The target is a DUF2314 domain-containing protein from Bacteroidota.

Target sequence: MKNLFLFISCIFLFSCNPDQKVIKRAGEPDVLQIEGTDARMNGAIKKANETLSLFDAVLDSKDTLITGIALKVRFDTSNGGEHIWLTDVVKKNGHYNGVIGNSPTSTTAVKLGDTVLVPDEDISDWMYVEDGKLRGGYTIRVLRDQMSDQEKKTFDQENGLIIED

Starting nanobody, numbered sequentially along the chain: QVQLVESGGGLVQAGGSLRLSCAASGSILSLPSIGWYRQAPGKQRELVAVILDGYEKQYADSVEGRSTISSDNAKNTVYLQLSSLKPEDTAVYYCNAQKLYLVRGIYFSEYWGQGTQVTVSS

Modelled complex:
């Protein structure tokens, strides 16, 4: 009962707000707060990490009919993080290496074309294309789900993809 | 191919405010980044503000607390609200976007607007 009283009393105070991105509000960069408030994106990152064994199996198979093999990795910025897709991904001694696939917008830690060793805690997504179908790409699916039906059609057509689920 | 058209630049007094608009030719929800850069005469182009992965807003230190980036996804438009403007904010402001393509692999293309002049007088 004491904790309930304190919590209720705090809610009536000006600075107490259940949706304050709560414990980490002060001093946190906008980017981290934005990520922490989007439950669907955080769920996608979690799903990607829980299913990494599916990605590993493709890397091990060396199937040349698989395309679009990529790993999404978080890099520090002054305001939080920037997630960048890596190409040319290999797994060696339990660790991923890959090549930075686009010019970073905000982070200064890496540049286009750098080969980087991936810390496991910084993996945010994975993908590949199999028989025209997107596998993984859970963070891509979150963004696509916010599109109108017509926007989804255009996105799928531009990429020549079948996106299920 | 993404076309970006900036508007809203002009002459403003120090301490004033301005809203820049960037209209994109297609959905901005599919863009890994869309945002604003600026270039003052004789200086390197620098990031001002960006929306990453459709949600993550980041700002350069020089405009933190004086700028807000936002979007209207139905209009495919990104805004930069600038306030408490200083003469040092005088520059050409460019809209920039990166687009991810998954056709036959994975690659990115980068797109720039033509720029809009912001001039801050004392």
């Amino acid at each position: 009962m004491k904790n309930l009283f304190l919590f209720i009393s705090c809610i009536f105070l000006f600075s107490c707000n259940p949706d304050q991105k709560v414990i980490k509000r002060a001093g946190e960069p906008d980017v981290l707060q934005i990520e922490g408030t989007d439950a669907r994106m955080n769920g996608a990152i979690k799903k990607a990490n829980e299913t990494l064994s599916l990605f590993d199996a493709v890397l091990d198979s060396k199937d040349t009919l698989i395309t679009g093999i990529a790993l999404k990795v978080r890099f520090d910025t002054s305001n939080g993080g920037e997630h960048i897709w890596l190409t040319d991904v290999v797994k060696k001694n339990g660790h991923y290496n890959g090549v930075i696939g686009n010019s970073p917008t905000s982070t200064t830690a890496v540049k286009l074309g750098d080969t980087v060793l991936v810390p496991d805690e910084d993996i945010s997504d994975w993908m590949y294309v199999e028989d025209g179908k997107l596998r993984g790409g859970y963070t891509i699916r979150v963004l696509r789900d916010q599109m109108s039906d017509q926007e989804k059609k255009t996105f799928d057509q531009e990429n020549g993809l079948i996106i299920e689920d | 191919q993404v076309q970006l058209v900036e508007s809203g630049g002009g002459l403003v007094q120090a301490g004033g405010s301005l809203r820049l608009s960037c209209a994109a030719s297609g959905s901005i929800l599919s863009l890994p980044s869309i945002g604003w850069y600026r270039q003052a005469p004789g200086k390197q182009r620098e990031l001002v503000a960006v929306i990453l992965d459709g949600y993550e807003k980041q700002y350069a230190d020089s405009v933190e607390g004086r700028s807000t980036i936002s979007s209207d996804n139905a209009k495919n438009t990104v805004y930069l609200q600038l306030s408490s403007l200083k003469p040092e904010d005088t520059a050409v402001y460019y809209c920039n976007a990166q687009k991810l393509y998954l056709v036959r692999g994975i690659y990115f293309s980068e797109y720039w607007g033509q720029g809009t002049q912001v001039t801050v007088s004392s």

All structures and binding effects described here come from computation, and none has been measured.

The first variant puts phenylalanine in place of Gly54, which grazes target Leu143 from CDR2, and alanine in place of Val103, which rests on target Asn159 from CDR3. The pair is predicted to strengthen binding and becomes the working design. The nanobody repositions, with Phe54 against the target's Met41, Ile45, His83, Ser124 and Thr139, while Ala103 still meets Asn159. Burying the ring probably helps, though this variant cannot separate the substitutions.

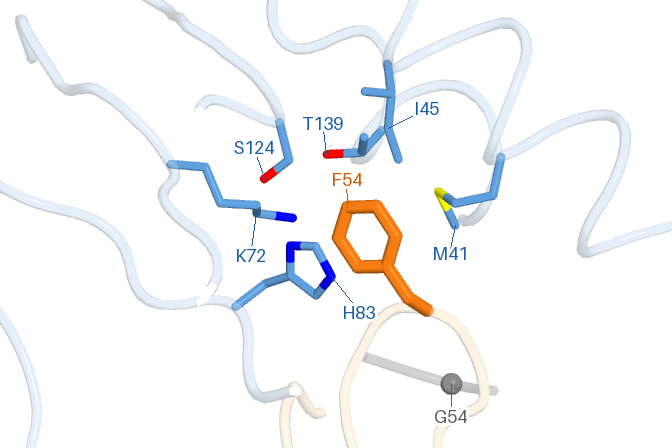
Phe54 (orange, as for all new side chains) and the overlaid Gly54 (gray, as for all old residues) are shown near Met41, Ile45 and His83 (blue, as for all target residues). Here and below, any dashes link polar atoms that lie close in one sampled model; some don't hold up in repeat predictions, and the text doesn't count them.

Serine in place of Ile106 removes a CDR3 side chain lying against target Ala70 and Met127. This variant scores below the working design. Ser106 hydrogen-bonds to the backbone of target Gly68, apparently too little return for the lost nonpolar contact.

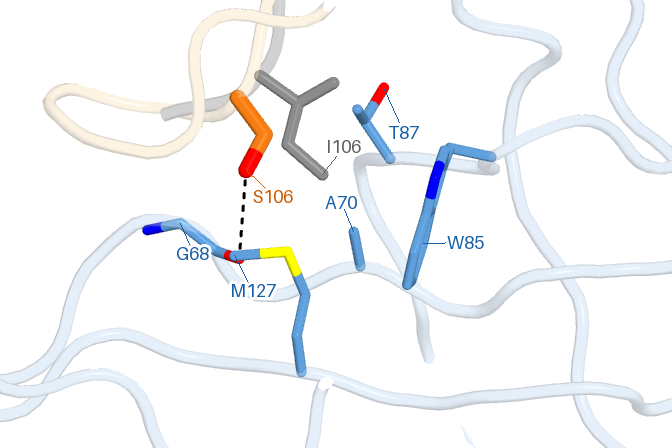
Serine replaces Ile106 near target Gly68, Ala70 and Met127.

In CDR1, aspartate goes in place of Ser30, a neighbor of target Phe155. The substitution is computed to be unfavorable. Asp30 keeps that contact but brings its negative charge close to target Glu158, a likely source of repulsion.

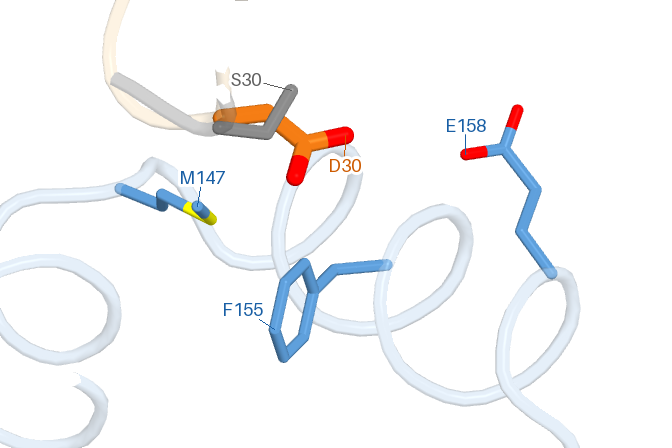
Aspartate replaces Ser30 beside target Phe155 and Glu158.

Glutamine in place of Ala103 lengthens the side chain touching target Asn159. Predicted binding is essentially unchanged, and alanine stays. Gln103 meets the same residue, so the extra length seems to add nothing.

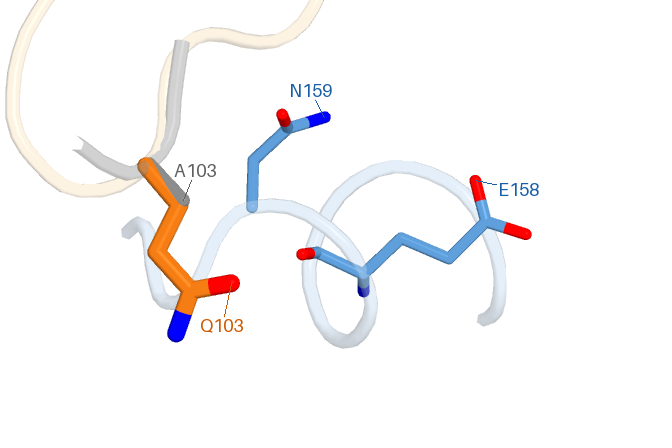
Glutamine replaces Ala103 near target Glu158 and Asn159.

The next variant has glycine in place of Phe54, whose ring sits by target Met41 and its neighbors, and asparagine in place of Gln58, which hydrogen-bonds to target Thr77, Ser106 and the Gly81 backbone. By the model, it is less likely to bind. The ring's contacts vanish, and the shorter Asn58 keeps Thr77 and Ser106 but misses Gly81. Either loss could contribute.

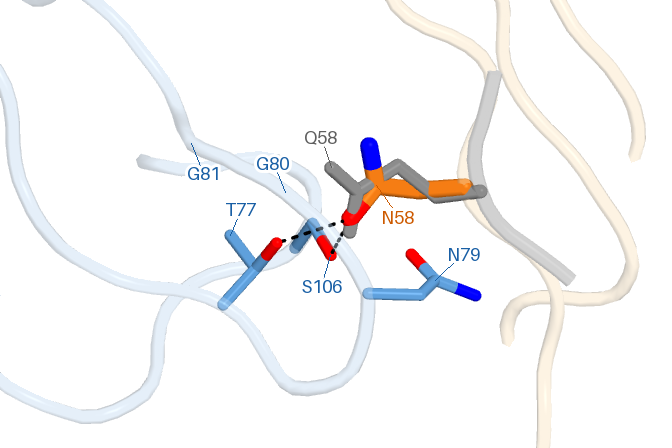
Asparagine replaces Gln58 near target Thr77, Gly81 and Ser106.

Arginine in place of Asp53 reverses the charge of a CDR2 residue that forms a salt bridge with target Lys72. This is predicted to weaken binding severely. The model finds no reliable placement for the nanobody, plausibly because an attractive pair has become two positive charges.

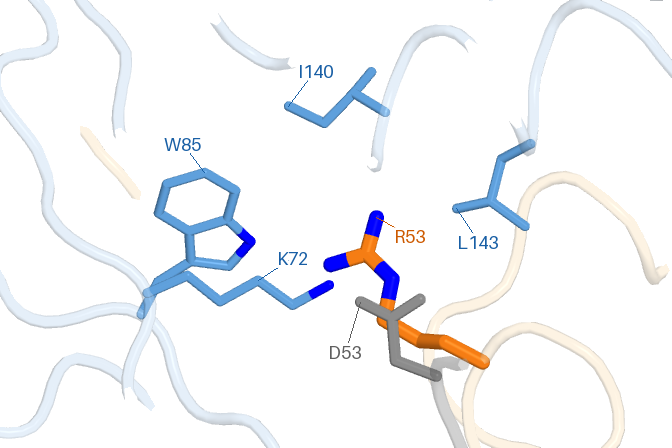
Arginine replaces Asp53, with target Lys72, Trp85, Ile140 and Leu143 drawn.

Phenylalanine in place of Leu100 enlarges a CDR3 side chain that leans on target Trp85. The substitution is predicted to destabilize the complex. Phe100 reaches target Met127 and Ile140 as well as Trp85, so the contacts do not explain the result.

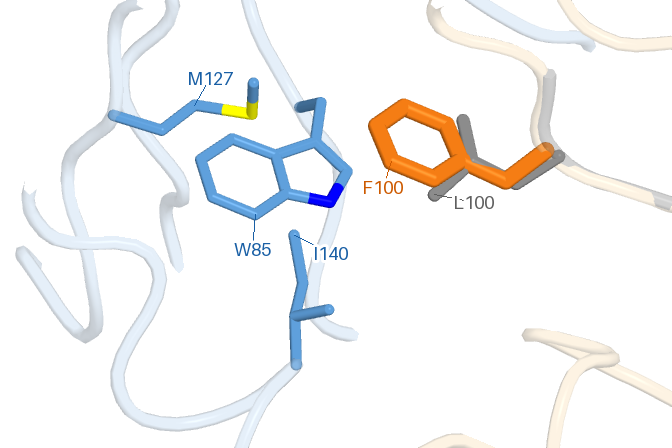
Phenylalanine replaces Leu100 among target Trp85, Met127 and Ile140.

Glutamine in place of Leu29 makes a CDR1 position polar where it touches target Gln146 and Met147. The variant scores above the working design and succeeds it. Gln29 keeps only Gln146, but the nanobody settles differently. Its Ser27 now hydrogen-bonds to the target's Gln146 backbone and Glu151, and its Ser30 moves from target Phe155 to Met147. The benefit may come from this rearrangement, although binder Ser33 loses a hydrogen bond to target Thr105.

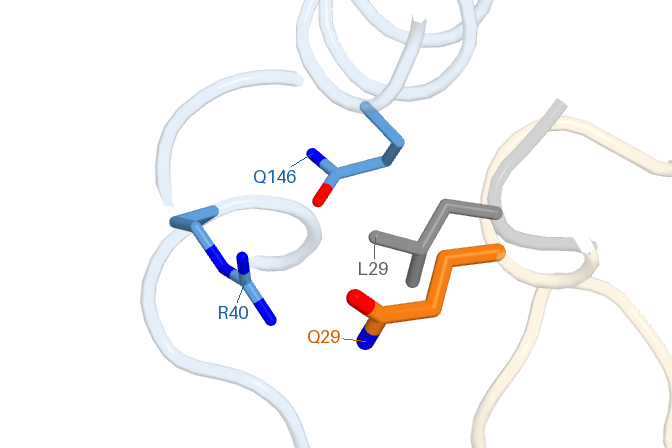
Gln29 and the overlaid Leu29 are shown near target Arg40 and Gln146.

Two CDR3 substitutions follow. Tyrosine goes in place of Leu102, which nestles among target Met127, Ile140, Phe155, Asn159 and Leu161, and proline in place of Tyr107, which skims target Asn102. Together they are computed to be strongly unfavorable. Tyr102 gains target Trp85 but loses Leu161, and Pro107 has no lasting partner. The ring may fit poorly, or proline may distort the loop.

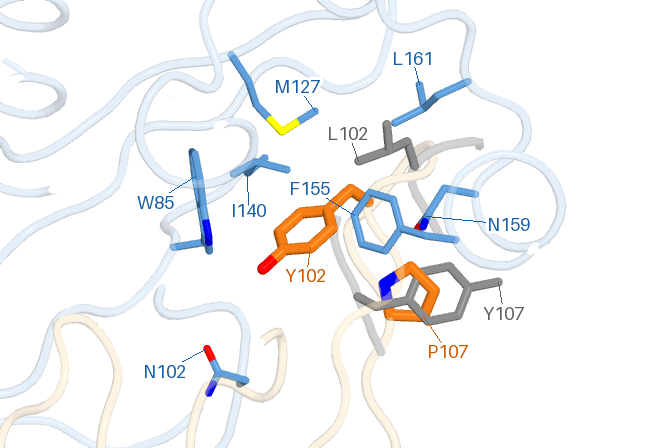
Tyrosine replaces Leu102 and proline replaces Tyr107, with target Trp85, Asn102, Phe155 and Leu161 among the residues drawn.

Another variant carries tyrosine in place of both Asp53, the partner of target Lys72, and Leu100, now against target Ile140. The model makes it far less likely to bind and gives no dependable arrangement of the complex. Losing the salt bridge is a plausible cause, and a ring at position 100 has already fared poorly alone.

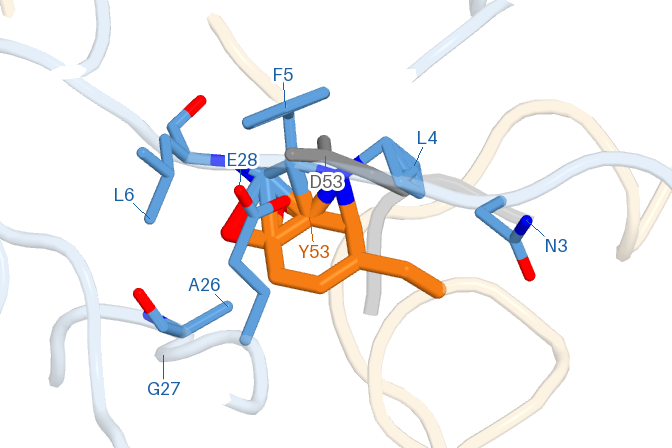
Tyrosine replaces Asp53, with target Asn3 to Leu6 and Ala26 to Glu28 drawn.

Phenylalanine in place of Leu102, in its largely nonpolar pocket, comes with threonine in place of Ala103, whose backbone hydrogen-bonds to target Asn159. The combination is predicted to weaken binding. Like tyrosine, Phe102 trades target Leu161 for Trp85. Thr103 loses the backbone bond, and binder Ser27 loses both of its hydrogen bonds. Leucine may suit the pocket better than a ring, but neither substitution is tested alone.

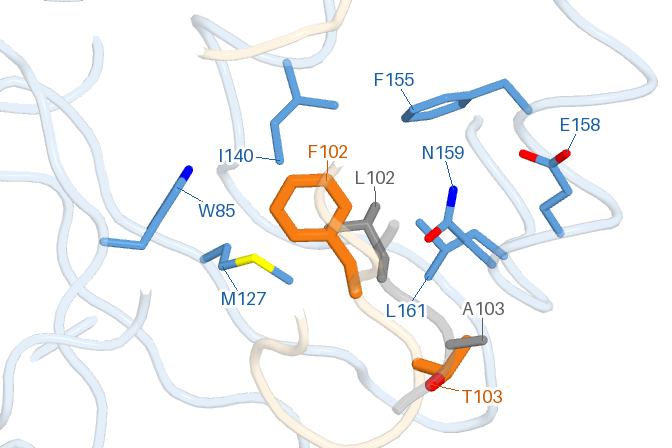
Phenylalanine replaces Leu102 and threonine replaces Ala103 near target Trp85, Asn159 and Leu161.

Glutamate in place of Ser33, at the fringe of target Thr105, is paired with serine in place of Leu52, which covers target Glu82 and Thr105. The pair is predicted to destabilize the complex. Glu33 hydrogen-bonds to Thr105 but approaches the like charge of Glu82, while Ser52 makes no persistent contact. Repulsion and lost packing could both matter.

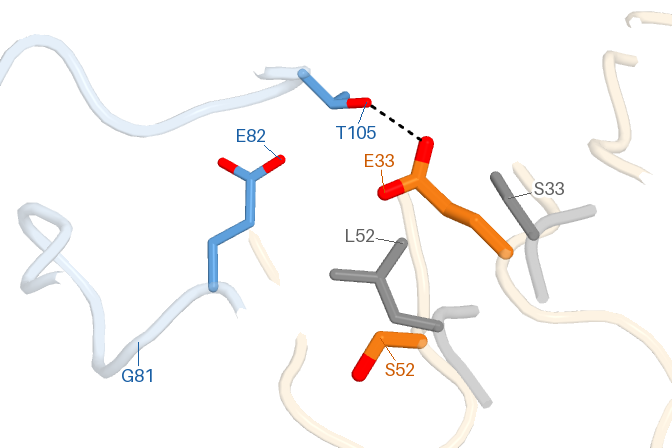
Glutamate replaces Ser33 and serine replaces Leu52 near target Glu82 and Thr105.

Histidine in place of Asp53 and phenylalanine in place of Lys99 alter the residues that form salt bridges with target Lys72 and Glu158, respectively. This variant scores far below the working design, and its position on the target is uncertain. Neither new side chain can restore its charge pair, which probably matters, though their shares are unknown.

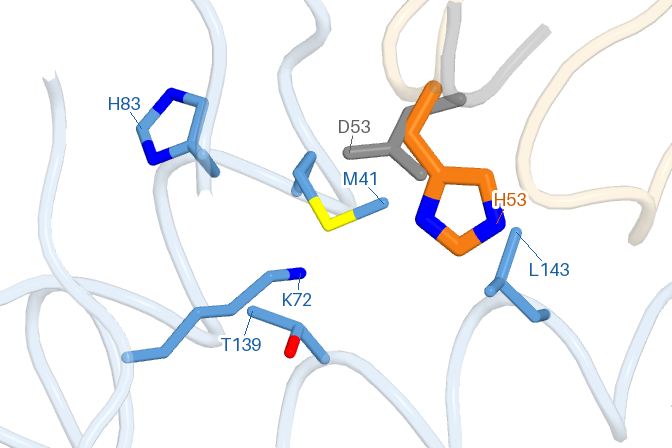
Histidine replaces Asp53, overlaid on the working design's complex near target Lys72 and His83.

Glycine in place of Phe54, whose ring now lies on target Asp38, Met41, Val142 and Leu143, accompanies leucine in place of Ile106, now against target Trp85. A large weakening of binding is predicted. Gly54 holds no stable contact, and Leu106 only brushes target Ala70, Thr87 and Met127. Two nonpolar anchors seem to loosen at once.

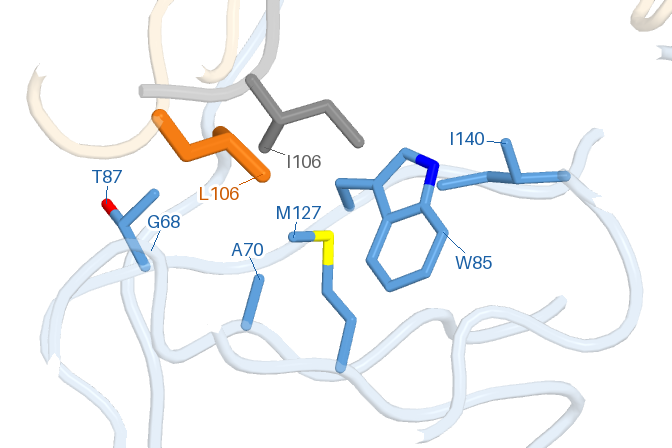
Leucine replaces Ile106 near target Ala70, Trp85, Thr87 and Met127.

Glycine in place of Phe54 is then tried alone, removing the same ring from around target Met41. It is computed to be unfavorable, with Gly54 again lacking a partner. This isolates the value of phenylalanine, presumably its burial against the target's helices. The steeper fall in the preceding variant suggests that leucine at 106 carries its own cost.

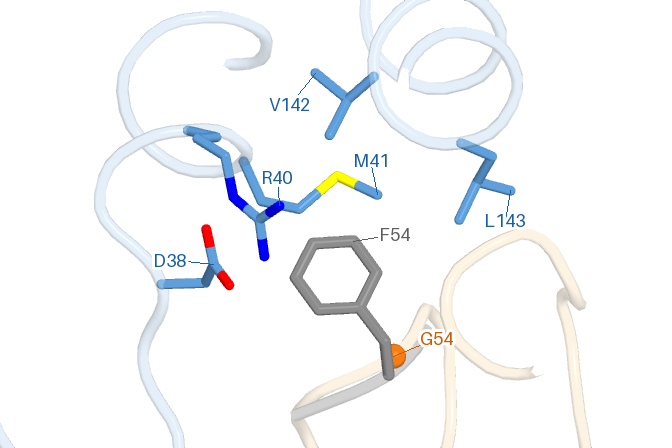
Glycine replaces Phe54 beside target Asp38, Met41, Val142 and Leu143.

Aspartate goes in place of both Phe54, on that same patch, and Gln58, with its hydrogen bonds to target Thr77, Gly81 and Ser106. The variant is much less likely to bind, by the model, and no trustworthy complex emerges. A carboxylate probably suits neither the greasy patch nor nearby target Asp38, and Asp58 lacks glutamine's reach and hydrogen-bond donor.

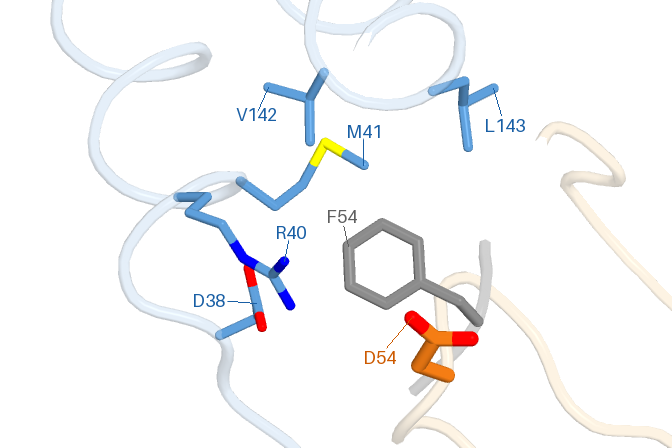
Aspartate replaces Phe54, overlaid on the working design's complex near target Asp38, Met41 and Leu143.

Threonine in place of Asp53, opposite target Lys72, is combined with serine in place of Tyr101, which lightly touches target Glu158 and Asn159. The complex is predicted to be greatly destabilized. Thr53 rests on target Met41 with no salt bridge, and Ser101 only grazes Asn159. The missing charge is the likelier cause, since every replacement of Asp53 accompanies a large predicted loss.

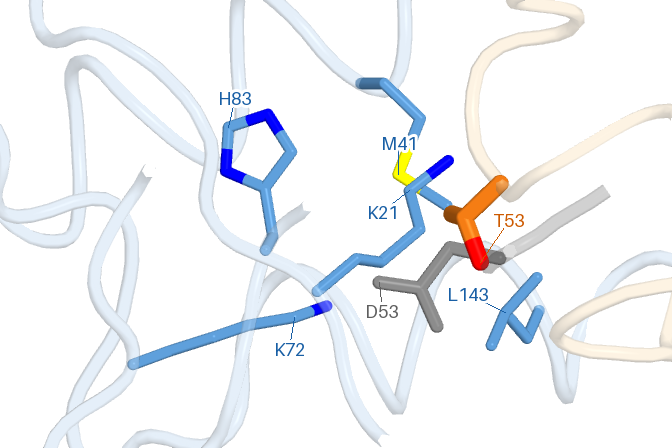
Threonine replaces Asp53 near target Met41, Lys72 and His83.

Serine in place of Gln98 shortens a CDR3 residue that just reaches target Thr105. The variant scores below the working design. Ser98 makes no consistent contact, but so marginal a loss does not clearly explain the outcome.

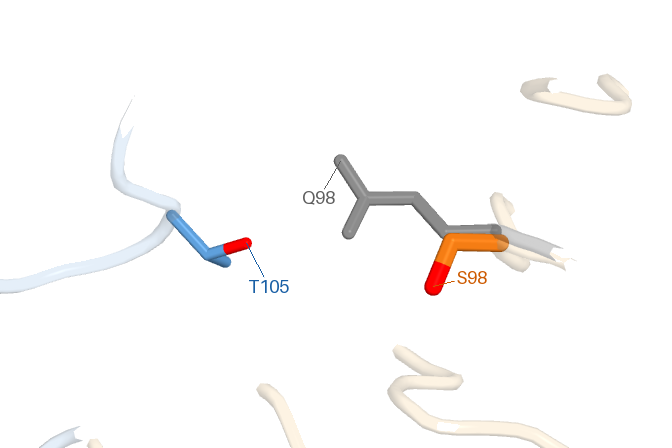
Serine replaces Gln98 near target Thr105.

The best design overall carries Gln29, Phe54 and Ala103. It is predicted to bind far more strongly than the starting nanobody, with a confidently modelled interface.

Its sequence is: QVQLVESGGGLVQAGGSLRLSCAASGSIQSLPSIGWYRQAPGKQRELVAVILDFYEKQYADSVEGRSTISSDNAKNTVYLQLSSLKPEDTAVYYCNAQKLYLARGIYFSEYWGQGTQVTVSS

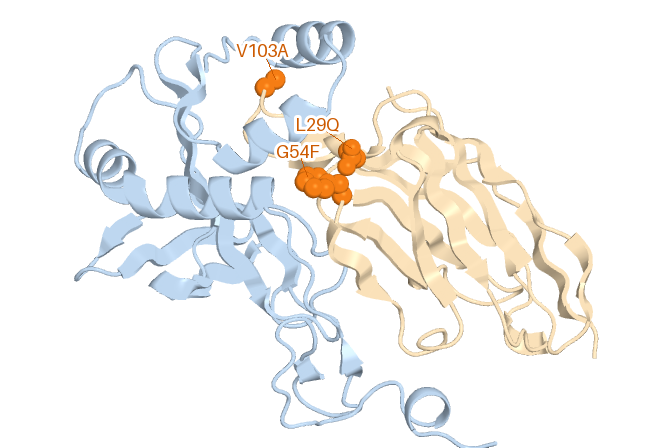
The final complex shows the target in pale blue, the nanobody in pale orange and the side chains that differ from the start as orange spheres.

Against this target, the predictions favor a CDR2 with aspartate at 53 to pair with target Lys72 and phenylalanine at 54 to cover target Met41, Val142 and Leu143. In CDR3 they favor aliphatic side chains: leucines at 100 and 102 against target Ile140 and the surrounding pocket, and isoleucine at 106 against target Trp85. Gln98 is worth keeping, while position 103 accepts alanine or glutamine. In CDR1, glutamine is preferred to leucine at 29. The binder's Leu52, Gln58 and Lys99 also make well-matched contacts, though they are changed only alongside other residues.

The predictions disfavor losing the charge at 53 or the ring at 54, placing acids near target Glu158 and possibly Glu82, and swapping the CDR3 leucines for aromatic rings, even when a ring touches more of the target.